The target is the T6SS immunity protein Tdi1 C-terminal domain-containing protein from Asticcacaulis.

Target sequence: MRDIIQKEWGWLGFEVDQVMAVNAFGNVLFRSLDGQYRRICPEDLLCEPIARDDANYRLVLQDADFQVDWKMERLVEMARDTIGDLHEGYSYCLKLWTPLGGEYAVDNIAQAPTDQVMASAGHVAFHIKDVPNGGQIQLKVVD

Starting nanobody, numbered sequentially along its chain: DVQLQASGGGSVQAGGSLRLSCVASQNVSDFWYTGWYRQVPGSQRERVALISKAKIVYAGSVEGRFTISRDNAKNSIYLQMNNLKPEDSAVYYCRAANVNSYWGQGTQVTVSS

Predicted starting complex, target first:
């Protein structure tokens, strides 16, 4: 996991120190070498800081609302009811990412190996980072 | 420093509707999540609704009656409250959080039988 995050998401300008946690949707909490803590949400093609240092991170983990957002229990229940339990080493994911117009809906749920979920999201996020309206891609069609 | 200004509270009869608004002093897109919370005197503050990008969670007691939304252009979050019940009476607070957590001052909602 650490090496995949560095390879596919490191273009954001961080260096990965340690992976702290992974959830059922392949979201990852990790510490970067600058002492900040970050969350990757592959389904949203998103990597954002969630704590500025160790002390702040401990407070964030104690926050009940953070835990609700982190566990994603209602989305996990929907996913399990739709496509069954996760295979070992797998995470739930969206067939179409939310910036590209995907919705949190039963017809958009899949599962795949967690490393693949992380790598694919990082790759796509890099290639669309400069595209306006993140949920739409304008392609030139050659006749 | 972030300022959150909550408004839209008031008194209504049971079955009525209210819309709460919370205006932030900076872009609401800068926050990991935003939400609405309520507190009755002598009780702990409880989460009513939470929105993080497109992920929305409601308290079971309000699901189907309340709707949270964001308007990034107006730096605002909203709570549409329909079919109000006396047990919904409380002070309602908005919250916005990233590496820091910020709270609005609260707005009173009173629902009479």

Nothing here is tested at the bench; all structures and effects on binding are a model's predictions.

The first variant, Y33I in the nanobody's CDR1, is inferior to the starting design by the score. Y33 rests against D65 and F66 in a target helix, whereas with isoleucine the complex has no reliable placement. A branched aliphatic chain probably cannot supply the broad, flat face of a ring.

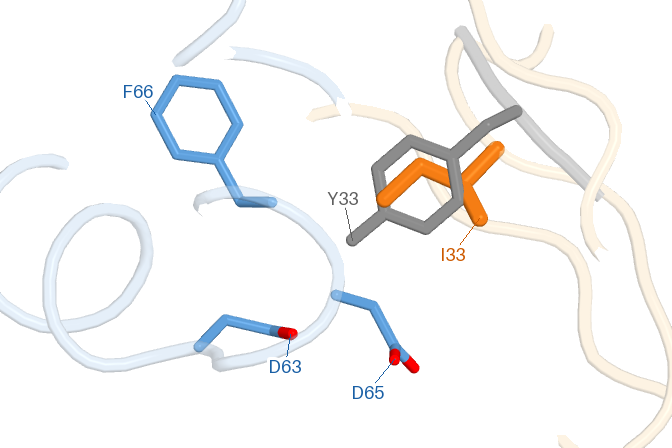
Y33I overlaid on the earlier design's pose near target D63, D65 and F66, with the old side chain gray, the new one orange and target residues blue. Here and below, any dashes link polar atoms that lie close in one sampled model; the text counts only contacts that most of the models share.

V99T, in CDR3, leaves the score about level. The backbone hydrogen bond to target N56 persists, and the threonine hydroxyl allows another to target R52. That bond may only repay the cost of taking a polar group out of water. The starting design remains the current lead.

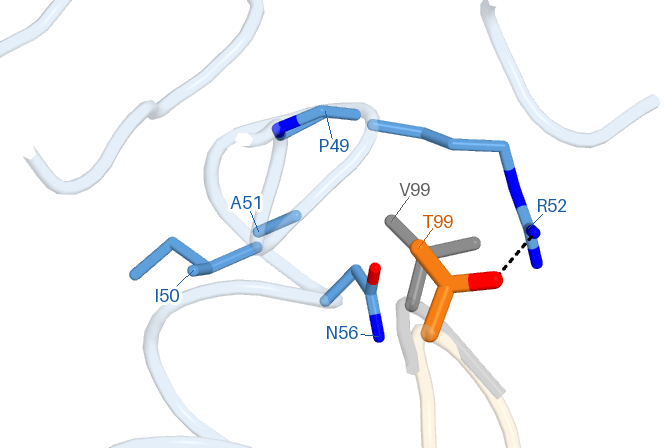
V99T with target P49, I50, A51, R52 and N56.

Replacing CDR3's R95 with valine, R95V, is predicted to weaken binding. The arginine forms salt bridges with target D63 and D65. Valine has neither the charge nor the reach to do so, which likely explains why the variant finds no dependable pose.

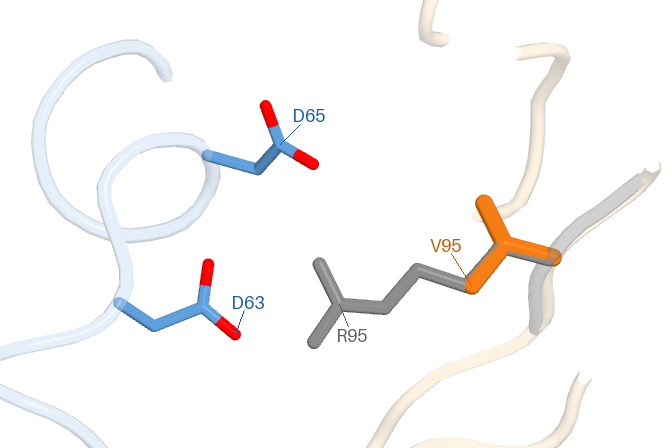
R95V superimposed on the earlier design's pose, beside target D63 and D65.

With N100D, also in CDR3, the design is superior by the score. The asparagine makes no lasting contact with the target, but aspartate forms a salt bridge with R52 in a target loop. The replacement adds a complementary charge with almost no change in size, and it becomes part of the current lead.

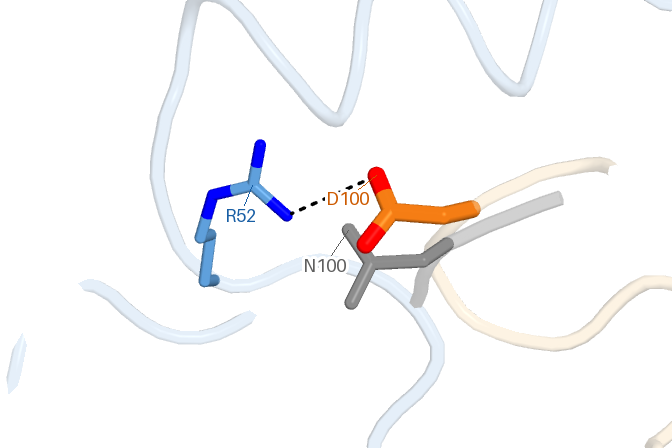
N100D next to target R52.

K53R, in CDR2, makes no appreciable difference to predicted binding. Either side chain lies against target L46 and pairs with E48. Elsewhere, the nanobody's Y33 gains a hydrogen bond to the backbone of target F66, while its W32 leaves target R39 and C41. Both positive residues seem to serve, and K53 stays.

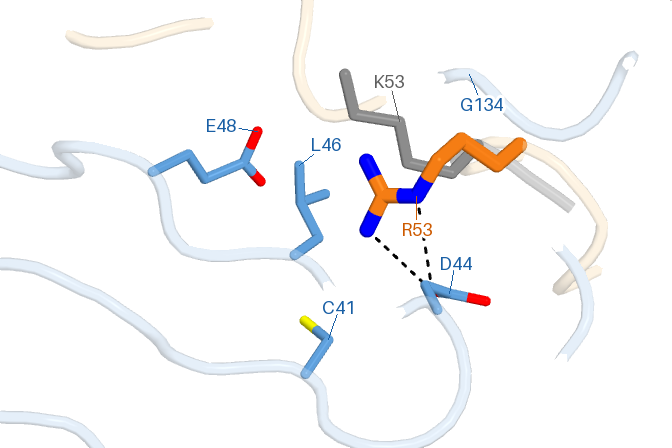
K53R among target C41, D44, L46, E48 and G134.

The CDR3 variant D100A is inferior to the current lead by the score. Alanine removes the carboxylate that pairs with target R52, and the binding arrangement becomes uncertain. This supports the idea that the charge is what makes D100 useful.

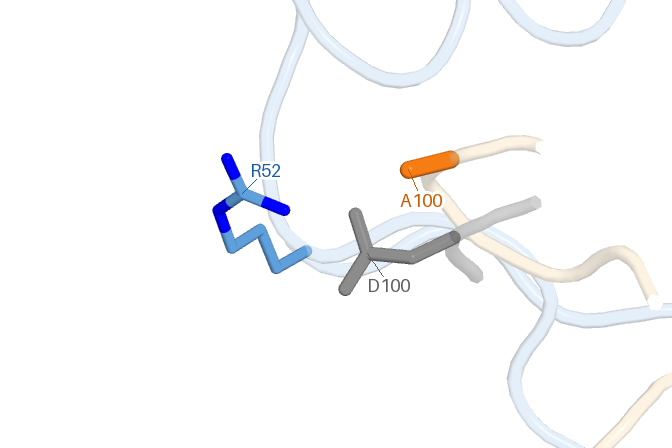
D100A and target R52.

For L50N, in CDR2, the model predicts much weaker binding. The leucine sits against D65 and V68 on the target helix; with asparagine, no convincing pose emerges. A polar amide is probably a poor substitute for a hydrocarbon surface beside V68.

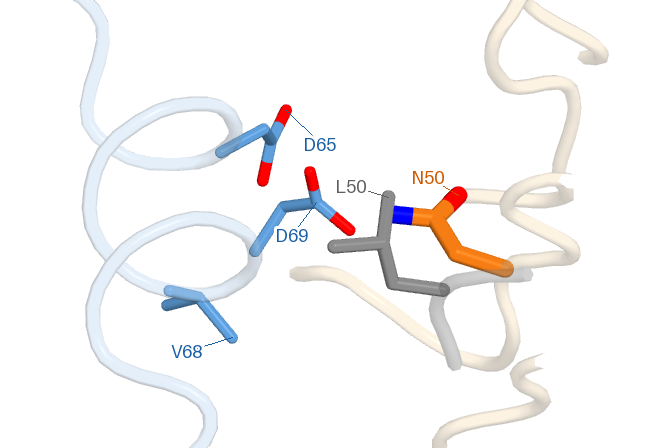
L50N facing target D65, V68 and D69.

Y33R, in CDR1, is far inferior by the score. In the current lead, Y33 hydrogen-bonds to target D63 as well as lying against D65 and F66. Arginine might seem suited to these acidic neighbours, yet the variant cannot be placed with confidence. Ring packing appears to matter more here than an opposite charge.

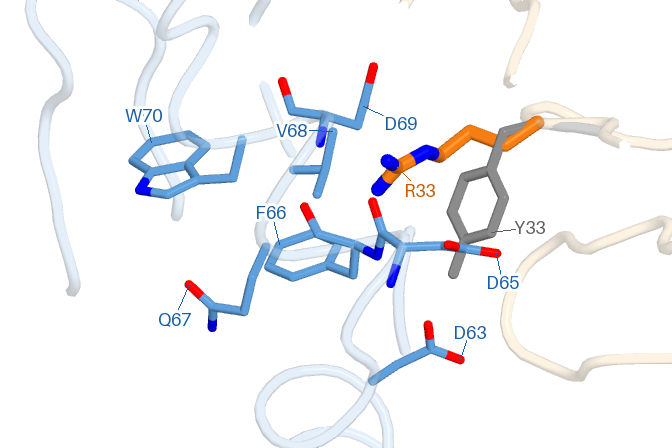
Y33R laid over the earlier design's pose, with target residues D63, D65, F66 and Q67 through W70.

Y33F is predicted to strengthen binding greatly. Phenylalanine gives up the hydrogen bond to target D63, keeps the contacts with D65 and F66, and also meets D69. The neighbouring nanobody residue W32 trades target R39 and C41 for V60 and F66. Removing the hydroxyl plausibly lets both aromatic side chains settle better against the target's helical surface. The current lead now carries F33 and D100.

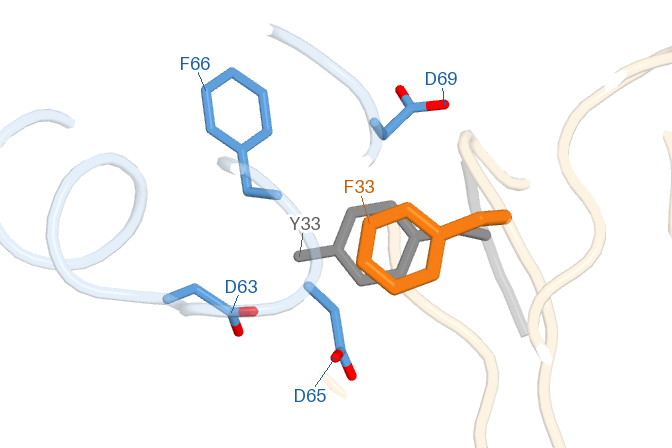
Y33F with target D63, D65, F66 and D69.

At the same position, F33K sharply weakens predicted binding. The ring's packing against target D65, F66 and D69 gives way to an unresolved binding mode. As with arginine, a flexible positive chain seems unable to stand in for the aromatic ring.

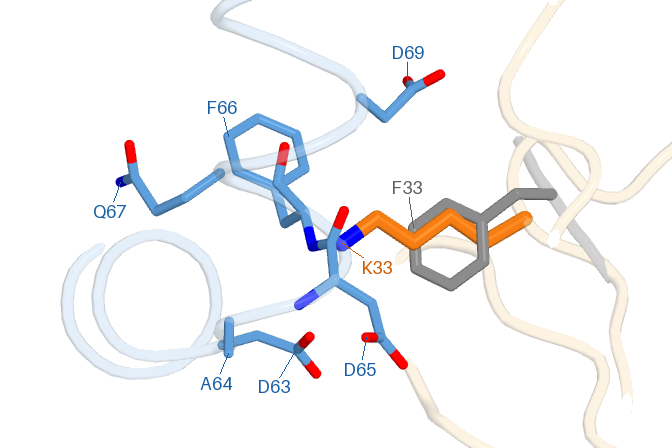
F33K placed on the earlier design's pose, near target D63 through Q67 and D69.

R95K, in CDR3, is markedly inferior by the score. Lysine still forms salt bridges with target D63 and D65. Elsewhere, the nanobody's framework R47 gains contact with target V68, and its V99 loses contact with target P49. These shifts do not readily explain so large a drop. Arginine's wide guanidinium group may hold the aspartates in a geometry that lysine's amine cannot match.

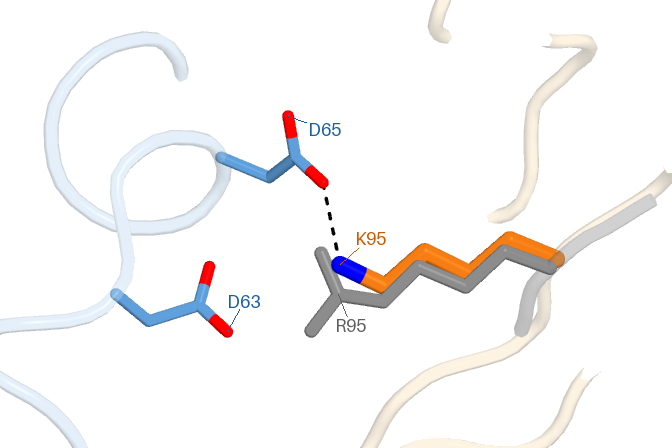
R95K beside target D63 and D65.

The CDR2 replacement K55V strengthens predicted binding. K55 contacts target M72, L75 and Y104, but brings its positive charge close to target R39. Valine touches only M72, and the nanobody's K53 also loses its salt bridge to target E48. Relief from charge repulsion probably outweighs the lost contacts. V55 joins F33 and D100 in the current lead.

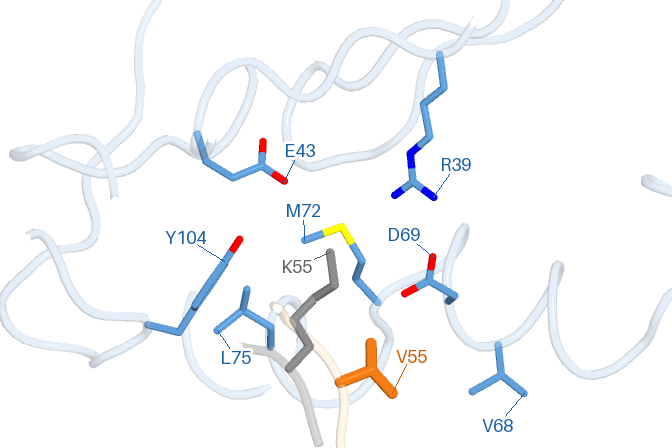
K55V amid target R39, E43, V68, D69, M72, L75 and Y104.

By the score, D100P in CDR3 is far inferior. The salt bridge to target R52 is gone, and the model settles on no trustworthy pose. Besides lacking charge, proline restricts the backbone and may distort the loop, which could account for the size of the loss.

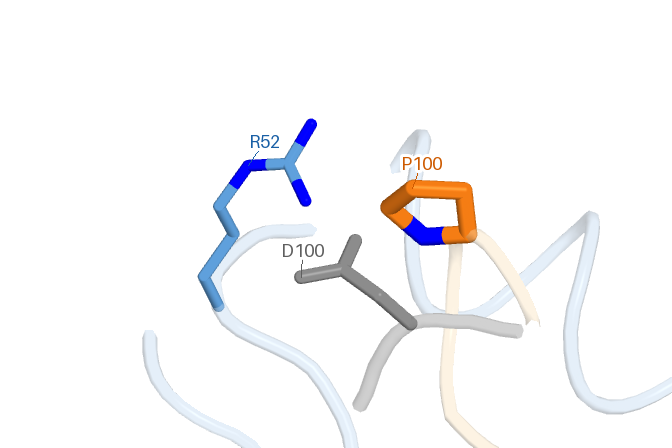
D100P near target R52.

S52Y, in CDR2, is predicted to weaken binding. The serine hydrogen-bonds to target D69; tyrosine instead lies across V68, D69 and M72. The nanobody's V55 and V57 lose their contacts with target M72 and V68, respectively. Its W32 swaps a hydrogen bond to the target's P49 backbone for one to E48, and its K53 pairs with target E43 while nearing the like-charged R39. The large ring seems to win its contacts by displacing its neighbours.

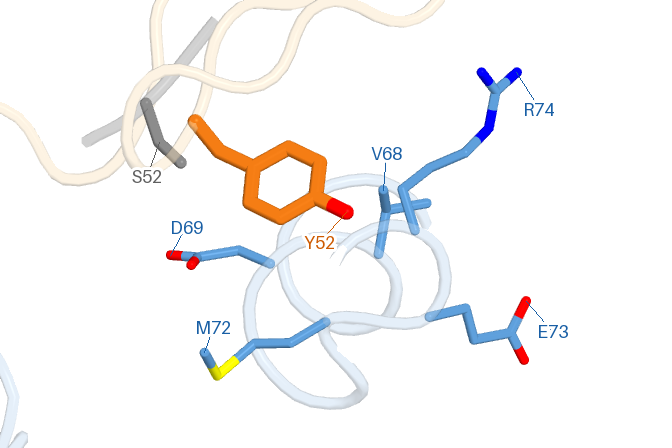
S52Y with target V68, D69, M72, E73 and R74.

S52T scores about the same as the current lead. Threonine touches target D69 without serine's hydrogen bond. The nanobody's K53 gains a hydrogen bond to target N27 and a salt bridge to E43, though it approaches R39, while its W32 and V99 lose their respective hydrogen bond and packing with target P49. The changes appear to cancel, suggesting that small size matters more here than the bond to D69. S52 is retained.

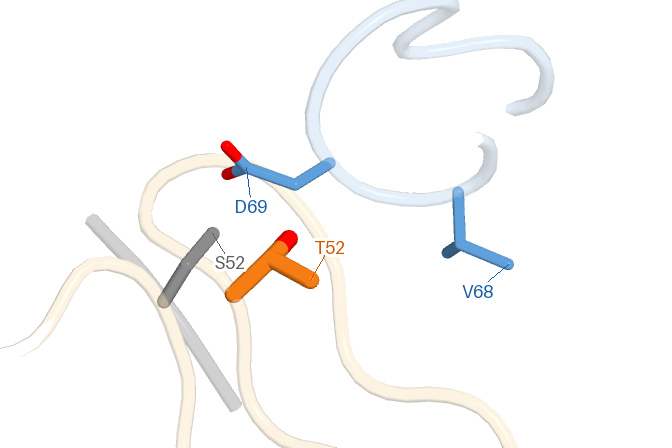
S52T against target V68 and D69.

Predicted binding is far weaker with R95S in CDR3. A short, neutral serine cannot reproduce the salt bridges to target D63 and D65, and the pose is left in doubt. Together with valine and lysine, it points to a need for arginine's particular combination of charge, length and shape.

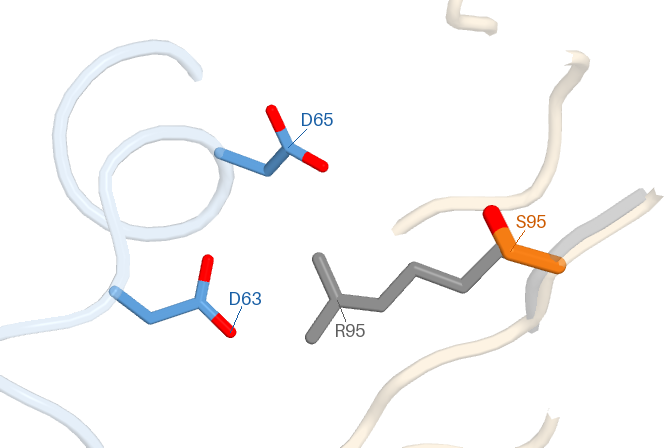
R95S overlaid on the earlier design's pose, with target D63 and D65.

D100Y, in CDR3, proves inferior by the score. Tyrosine only grazes target R52 where aspartate forms a salt bridge, and the nanobody's W32 loses its hydrogen bond to the backbone of target P49. An aromatic ring can stack against arginine, but here it apparently offers no substitute for charge pairing.

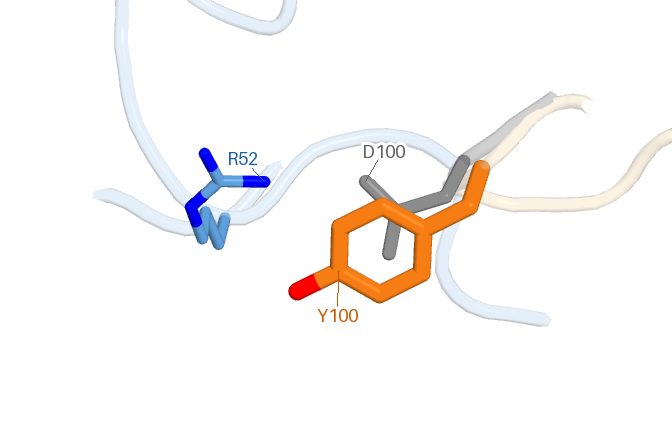
D100Y alongside target R52.

The CDR2 variant L50F is predicted to bind more weakly than the current lead. Phenylalanine keeps leucine's contacts with target D65 and V68 and adds D69. However, the nanobody's V57 comes away from V68, and its W32 no longer bonds to the target's P49 backbone. The site seems to suit a hydrophobic residue, but one less bulky than this.

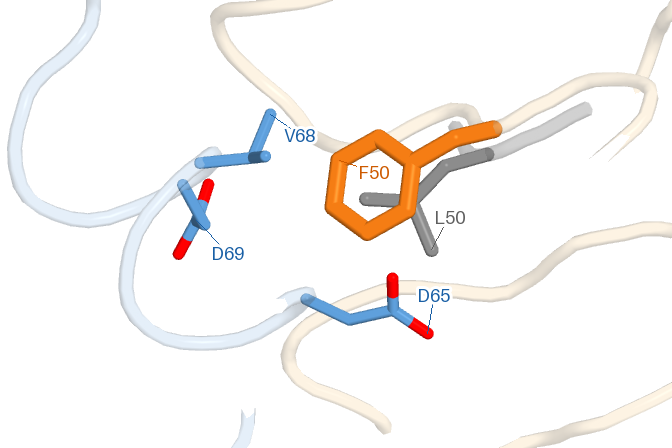
L50F beside target D65, V68 and D69.

The best design overall combines Y33F, K55V and N100D. It is far superior to the starting nanobody by the score, and its interface is modelled with confidence.

Final sequence: DVQLQASGGGSVQAGGSLRLSCVASQNVSDFWFTGWYRQVPGSQRERVALISKAVIVYAGSVEGRFTISRDNAKNSIYLQMNNLKPEDSAVYYCRAANVDSYWGQGTQVTVSS

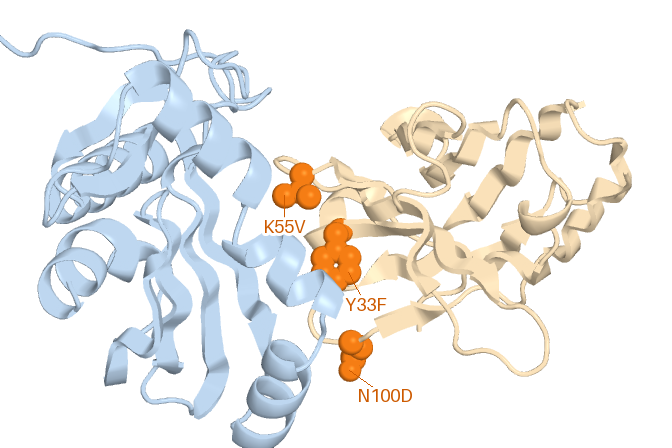
The whole final complex, with the target pale blue, the nanobody pale orange and the side chains that differ from the start as orange spheres.

The predictions favor a binder that covers the target's helical D65–D69 surface with well-fitted hydrophobic side chains and meets nearby loop charges with their opposites. Nanobody position 33 does best with phenylalanine against target D65, F66 and D69, and position 50 with leucine against D65 and V68. Position 95 calls for arginine to bridge target D63 and D65, and position 100 for aspartate opposite target R52. In CDR2, a small serine or threonine suits position 52 beside target D69, and neutral valine suits position 55 beside target M72.

Other nanobody residues contribute contacts but are never varied. W32 spans target E48, P49, I50, V60 and F66; framework Y37 and R47 engage target D65; and A54 and V57 meet target Y104 and V68, respectively. There is some latitude at nanobody positions 53 and 99, where arginine and threonine, respectively, are tolerated.

The predictions argue against losing the ring at nanobody position 33 or restoring its hydroxyl, against a polar amide at 50, and against large rings at 50 or 52. They also disfavor lysine at 55 near target R39, an uncharged residue at 100, and every tested replacement for the nanobody's R95, even one that keeps its charge.